The target was a pyridoxamine 5'-phosphate oxidase N-terminal domain-containing protein from Actinomycetes, with this sequence: MTPPPPRTVGQRRTDTLHRLDHDVDVWVATADAAGAPHLVPLSFLWDGETLLISTVATSPTARNLRAGGRVRLTAGPTRDVVLVEGSAELVDDLTAEVGDAFAVKTGFDPRELRDYAYFRIRPERIQAWREANELAGRDLMVGGAWRG

The starting design was a minibinder of 93 residues: GEAERVDEAFERMRRLFPYMARRARRAAKAMGLGPDESREFVAEQLTKVARYMLSRARRRGLSPAGRRELRRRIKRELREEYGLTDEQLADVR

Structure prediction before any mutation:
């Protein structure tokens, strides 16, 4: 079966933004100082520029993000890839509106649980592709700037 | 009392609607939606907010009567200030 023609950069950007607005969860990859990887699914909120996640403050994910702040995320199925690389910062000043927006989007309100922390992830690189004929042109964001 | 708790829940939601509408409009623009599709998308997002807050009110112990009053006030706000139609409001339960 022949795959459809590659999407344009503009089409991929639109599909990526829809994915981030629609999907509830992403796989979150972090590593400790020794390079040991950790990978878990977490719920998230996309605000048009950043991803907000929440997890137990003592979890390996939270510890890794505090120590280094580097993160990789993937959303969607493996034949419709959205891959985000970026940096995370602990959110100290979560407003009621942002907390409510997270809960509305995800169906989960960490503020009602004990010992959850929020991290804001700022994308630096975003790649998107479906079949191998989309590997060329897969970079949608480089250096924190959308291409095209 | 119960009336005060309904007032507080309504006011929290009333402050949340402008924030969530702005987010929805920004998302619709980023996705390239046309005017009609954008209005429908915004309406859908606002009804999600309403359903979440009614569910929250239930979890926090508002009585069925209190939740019915809150729902009525929410639907009025969405209709009057955000222009949602009765069809769009049908899912606010």

The site centered on a helical stretch of the target where the small nonpolar side chains of V98, A101, A103 and V104 lay among acidic E97 and D100. It extended to target D109, R111 and E112, to a loop from L45 to G48, and to a helix bearing L17, H18 and D21. All structures and binding outcomes described here were computed, and none came from an experiment.

In the binder's first helix, L16, Y19 and M20 covered the central stretch, R12 formed a salt bridge with target D100, R23 reached the loop and M31 met target H18. In its second helix, V49 and Y52 rested against target V104, and R59 paired with target E112.

The first candidate, Y19I/M31W, was predicted to bind far worse than the starting design. Binder Y19 had lain across target E97, V98 and A101, and M31 against target H18, but the edited binder could not be placed reliably. Isoleucine lacks tyrosine's reach and flat ring, while tryptophan is bulkier and stiffer than methionine. Either edit could have spoiled the fit.

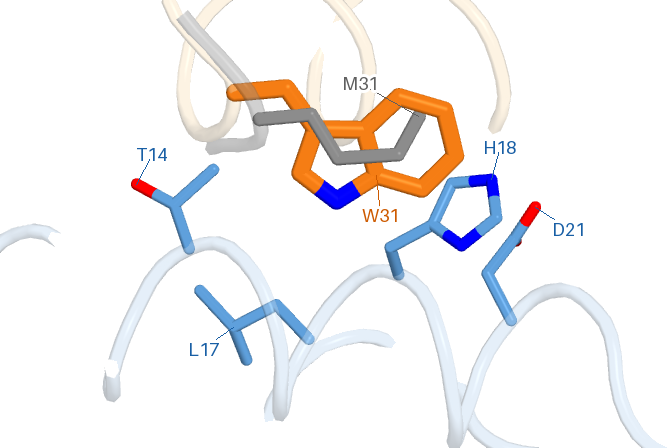
M31W laid onto the earlier design's pose, with the old side chain in gray, the new one in orange and target T14, L17, H18 and D21 in blue. Each close-up shows one of several predicted models, with close polar atoms joined by dashes; the text follows the consensus of the predictions, so the two can differ.

R56H, in the binder's second helix, was expected to reduce affinity. The arginine had no lasting partner on the target, whereas the histidine made a hydrogen bond to target E112, so the contacts did not explain the result. One possibility is that arginine's positive charge complemented this acidic surface from a distance.

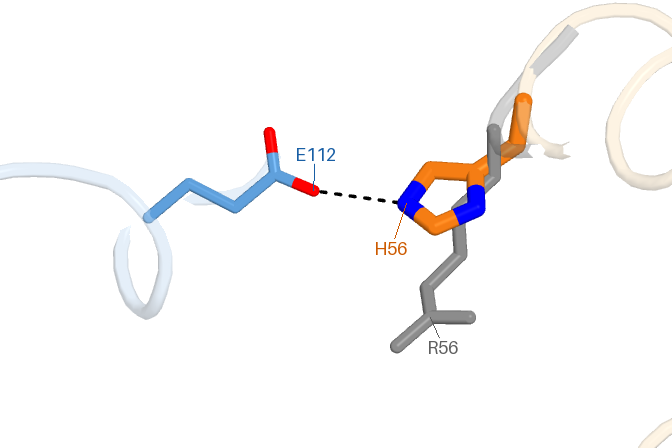
R56H beside target E112.

With V49A, also in the second helix, the design was predicted to bind better. Alanine kept valine's contact with target V104, while binder K48 gained a contact with that same residue and binder R15 reached target E97. A smaller side chain may have let the surfaces settle together, and alanine also favors a helix more than branched valine does. This candidate became the best design so far, and V49A was carried forward.

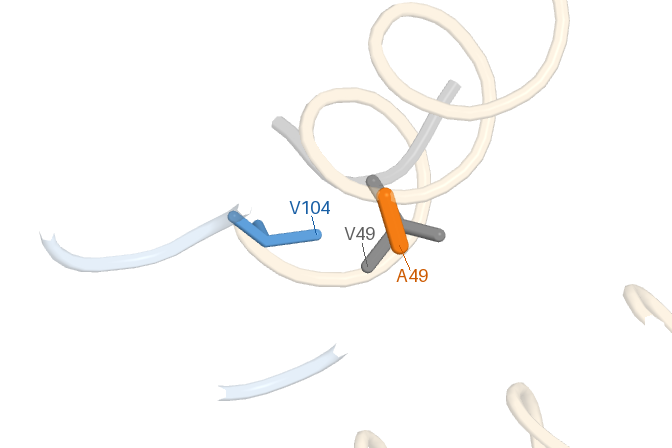
V49A next to target V104.

The edit R59K was expected to hurt binding relative to the V49A design. Binder R59 had formed a salt bridge from the second helix to target E112, but lysine found no stable partner. Contacts of binder R15 with target E97 and of binder Y52 with target D100 also disappeared. Since the charge was unchanged, arginine's longer reach and broad hydrogen-bonding tip probably mattered.

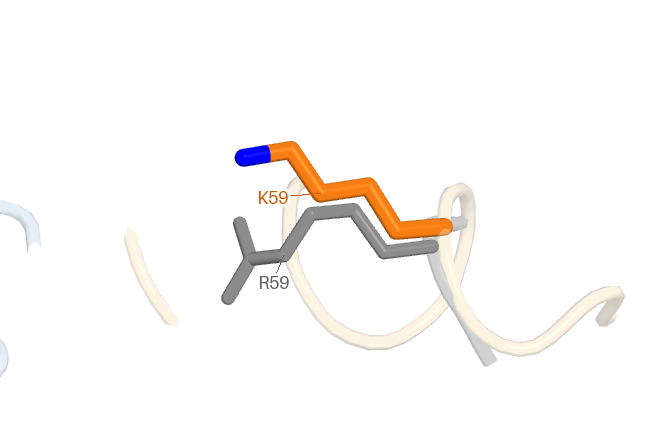
R59K, with the old binder laid onto the new pose.

Y52K gave a candidate predicted to bind far worse than the best design so far. From the second helix, the tyrosine had covered target D100, A103 and V104 and made a hydrogen bond to target D109. With lysine there, no dependable bound arrangement emerged. A positive charge might seem suited to nearby aspartates, but a thin, flexible chain was probably a poor substitute for a ring over this partly nonpolar patch.

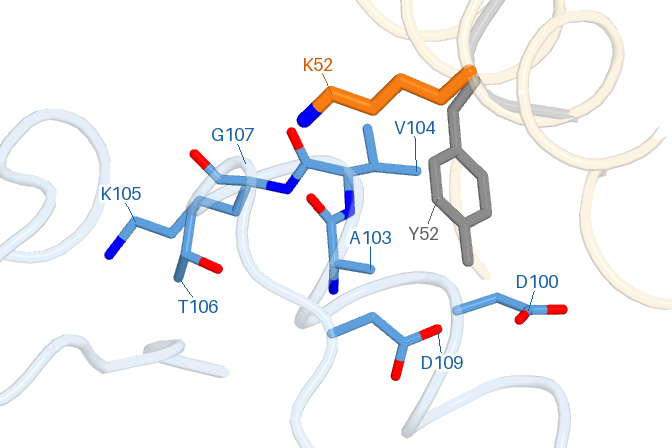
Y52K laid onto the earlier design's pose, near target D100, A103, V104 and D109.

In the first helix, R23F was expected to reduce affinity sharply. The arginine had leaned on target L45 and donated a hydrogen bond to the backbone of target W46. Phenylalanine touched target L45, D47 and A101 but could not make that bond. Touching more of the target was no advantage here, perhaps because a rigid, nonpolar ring sat poorly against the loop's polar backbone and acidic D47.

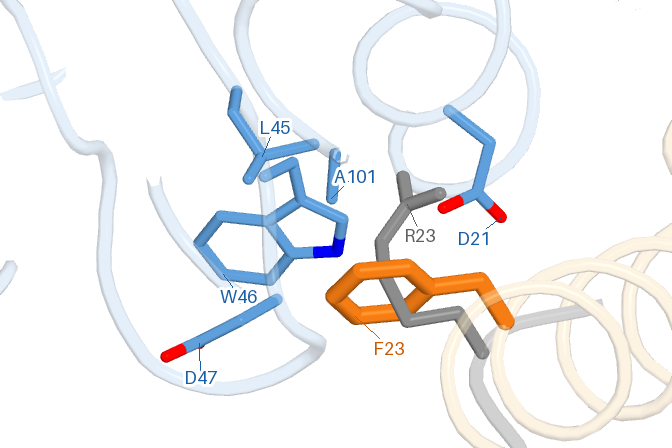
R23F among target D21, L45, W46, D47 and A101.

The candidate carrying L16H was predicted to bind much worse. Binder L16 had nestled against target E97 and D100 from the first helix, and the histidine variant had no trustworthy placement. Although both target residues are acidic, their carbon atoms offer a surface for nonpolar packing, which a polar histidine ring may have suited less well.

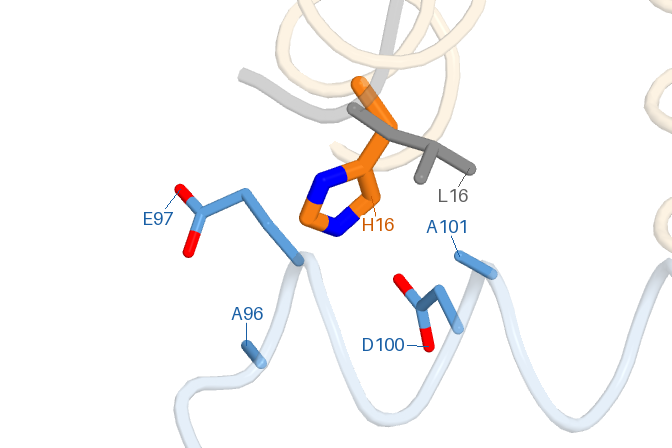
L16H with target A96, E97, D100 and A101.

Y19R/K48R, with an edit in each of the first two helices, was expected to hurt binding badly. Arginine at binder position 19 kept the contact with target E97 but lost V98 and A101, while R48 met target V104 as the lysine had. Binder R15 also lost touch with target E97, and binder Y52 with target D100. Uncovering the nonpolar residues beneath Y19 was a plausible cause, though the two edits could not be judged separately.

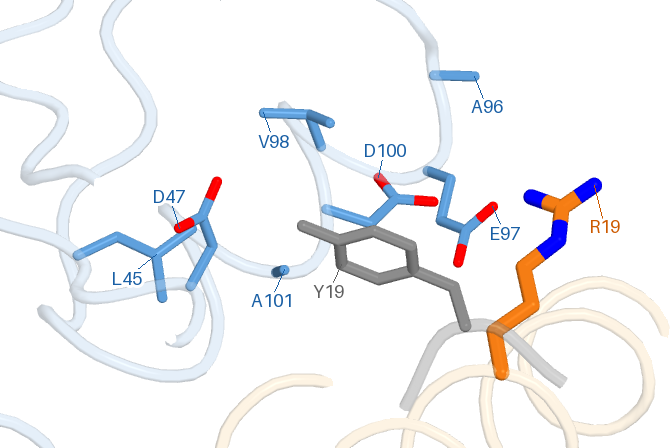
Y19R and nearby target residues, including E97, V98, D100 and A101.

For A30L/K48R, the prediction was again far worse binding. Leucine at position 30 of the first helix touched target L17, just as alanine had, while binder R48 only grazed target V104 and K105 in place of lysine's firmer contact with V104. These modest shifts did not account for so large a drop. K48R was shared with the previous candidate, but it was never tested alone.

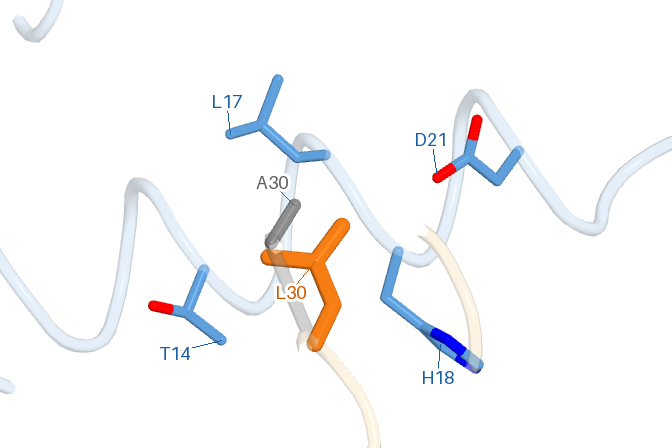
A30L facing target T14, L17, H18 and D21.

The first-helix pair R12Y/R23F was expected to reduce affinity greatly. Binder R12 had formed a salt bridge with target D100, despite lying near the like charge of target R111, and binder R23 had bonded to the target loop. The new candidate's position on the target was uncertain. Because R23F alone had already been very unfavorable, this result said little about tyrosine at position 12.

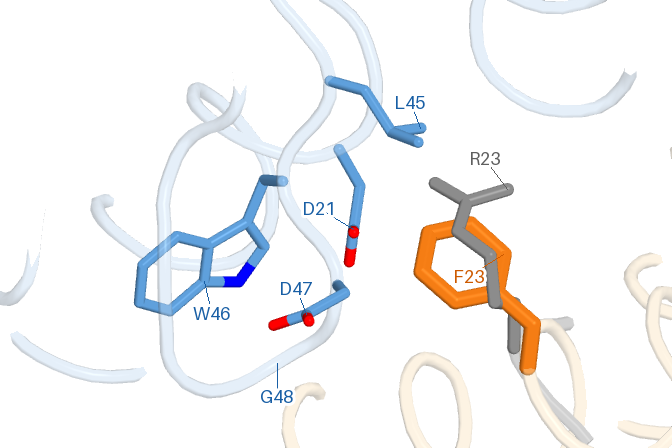
R23F alongside target D21, L45, W46, D47 and G48.

A candidate combining Y19F/A49Y was predicted to bind far worse. Binder Y19 had covered target E97, V98 and A101, and A49 had sat against target V104, but no convincing complex was obtained after the edits. Tyrosine may have crowded position 49, where shrinking the side chain had been favorable. A cost from losing the hydroxyl at position 19 could not be excluded.

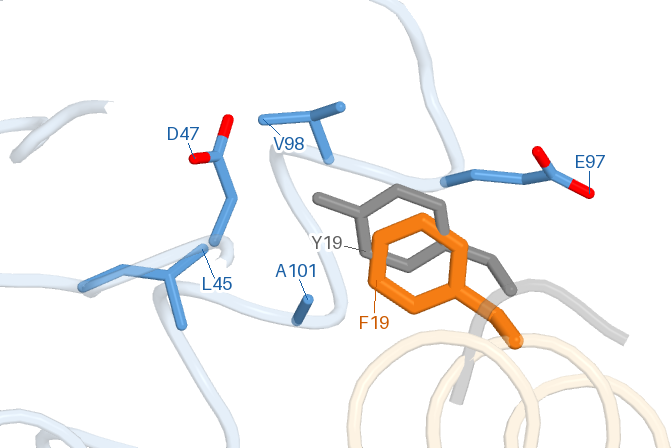
Y19F near target L45, D47, E97, V98 and A101.

Together, the second-helix edits A49T/Y52H were expected to hurt binding severely. Threonine still touched target V104. Histidine stayed against target A103 and V104 but gave up tyrosine's contact with D100 and its hydrogen bond to D109, and binder R15 parted from target E97. The shorter ring may have been unable to span the patch, while threonine restored a valine-like branch at position 49. Both could have contributed.

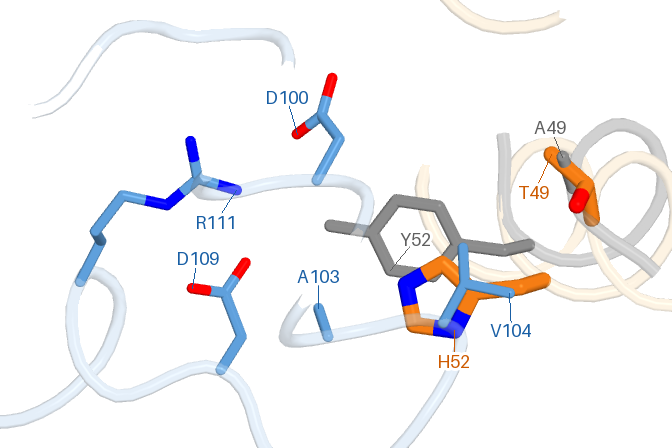
A49T/Y52H with target D100, A103, V104, D109 and R111.

L16F/A27L, both in the first helix, was expected to enhance affinity over the V49A design. Phenylalanine kept leucine's contacts with target E97 and D100 and extended onto A101 and V104. Binder L27 merely brushed target D21, W46, D47 and G48, where alanine had rested against D21. Elsewhere, binder M53 gained a contact with target D100 and binder R15 lost its contact with target E97. Broader nonpolar coverage by F16 was an attractive explanation, but neither edit was isolated. Both were carried forward in the new best design so far.

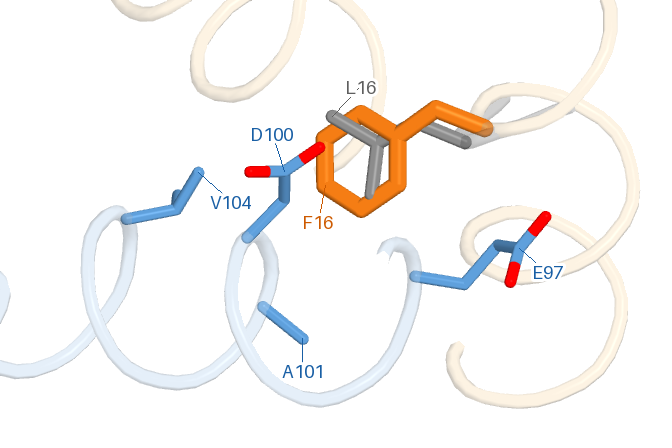
L16F against target E97, D100, A101 and V104.

On that background, Y19L was predicted to bind far worse. The tyrosine had spanned target E97, V98 and A101, and with leucine the binder had no well-defined placement. Unlike the earlier edits at this first-helix position, this one came alone, so the loss could be assigned to it. Being hydrophobic was apparently not enough, and tyrosine's ring, length or hydroxyl probably supplied something more.

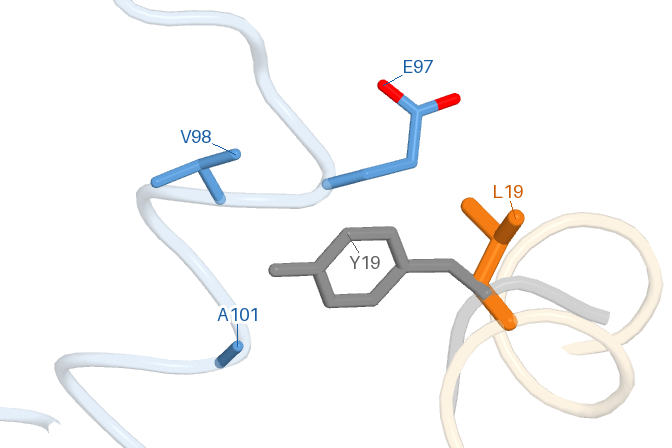
Y19L beside target E97, V98 and A101.

In the second helix, F41Y was expected to help binding. The phenylalanine had already lain against target D21, and tyrosine preserved that contact while adding a hydrogen bond to the same residue. Binder M31 also came into contact with target D21. The added hydroxyl likely gave the aspartate a polar partner without sacrificing the ring's fit. F41Y joined the edits in the best design so far.

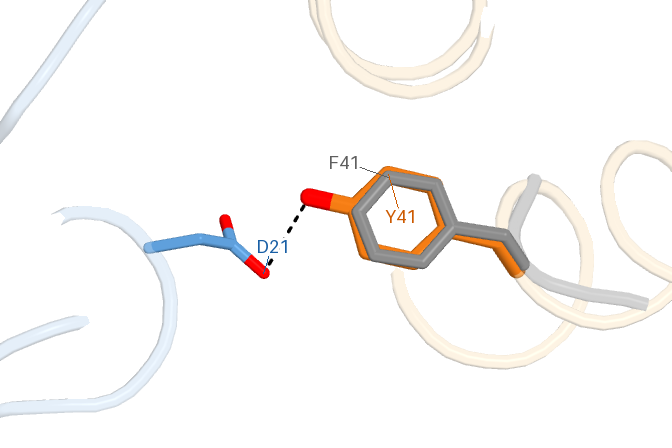
F41Y next to target D21.

Y52K, tried again in this updated design, was predicted to bind far worse. Here binder Y52 had made hydrogen bonds to target D100 and R111 while lying over D100, A103 and V104. The lysine variant once more could not be positioned with confidence. The tyrosine's hydrogen-bond partners differed between the two backgrounds but its packing was the same, which suggested that the ring's fit was a lasting part of its value.

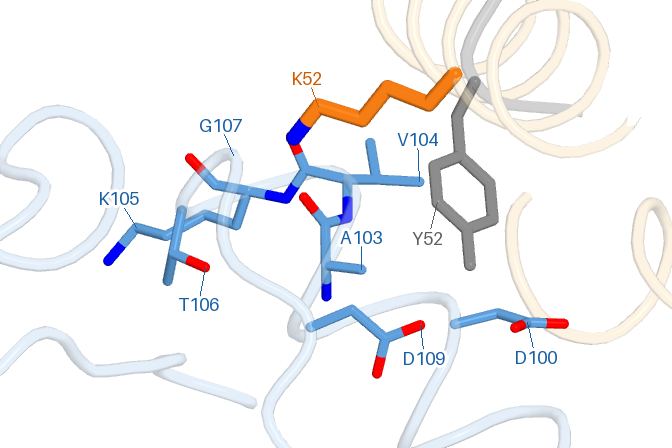
Y52K overlaid on the earlier design's pose, with target residues including D100, A103, V104 and D109.

R23S was expected to leave affinity about the same. Serine lost the hydrogen bond from the first helix to the backbone of target W46 and made no persistent contact of its own, and binder Y19 slipped off target V98. The backbone bond therefore seemed dispensable, at least in this design, and the earlier penalty for R23F more likely came from adding the ring than from removing the arginine. R23S was not carried forward.

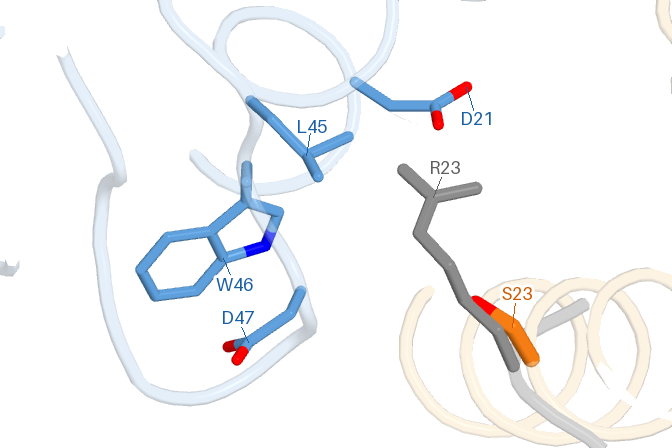
R23S near target D21, L45, W46 and D47.

The best design overall carried L16F/A27L/F41Y/V49A and was predicted to bind far better than the start, with a confidently modelled interface. Its sequence was: GEAERVDEAFERMRRFFPYMARRARRLAKAMGLGPDESREYVAEQLTKAARYMLSRARRRGLSPAGRRELRRRIKRELREEYGLTDEQLADVR

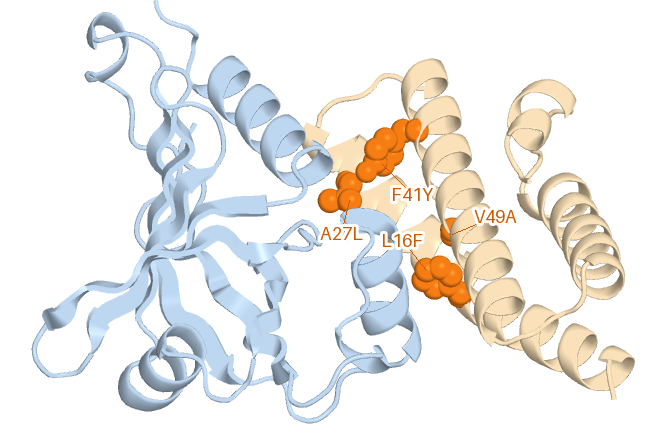
The whole final complex, with the target in pale blue, the binder in pale orange and the side chains of L16F/A27L/F41Y/V49A as orange spheres.

Against this target, the predictions favored aromatic side chains over the helical patch from E97 to V104. Tyrosines at binder positions 19 and 52 appeared to carry the interface, since every candidate that replaced either was predicted to bind far worse. Position 16 suited a nonpolar residue, with phenylalanine favored in combination with L27, and position 49 did best with a small alanine against target V104.

Around that core, the predictions favored polar partners for the target's acidic residues: tyrosine at binder position 41 for D21, and arginine rather than lysine at 59 for E112. Arginine was also preferred to histidine at 56. Binder R12 kept its salt bridge with target D100, though its worth was never tested alone, and position 23 accepted either arginine or serine. The clearest things to avoid were histidine at 16, leucine at 19, phenylalanine at 23 and lysine at 52, each of which was enough by itself to cause a large predicted loss of binding.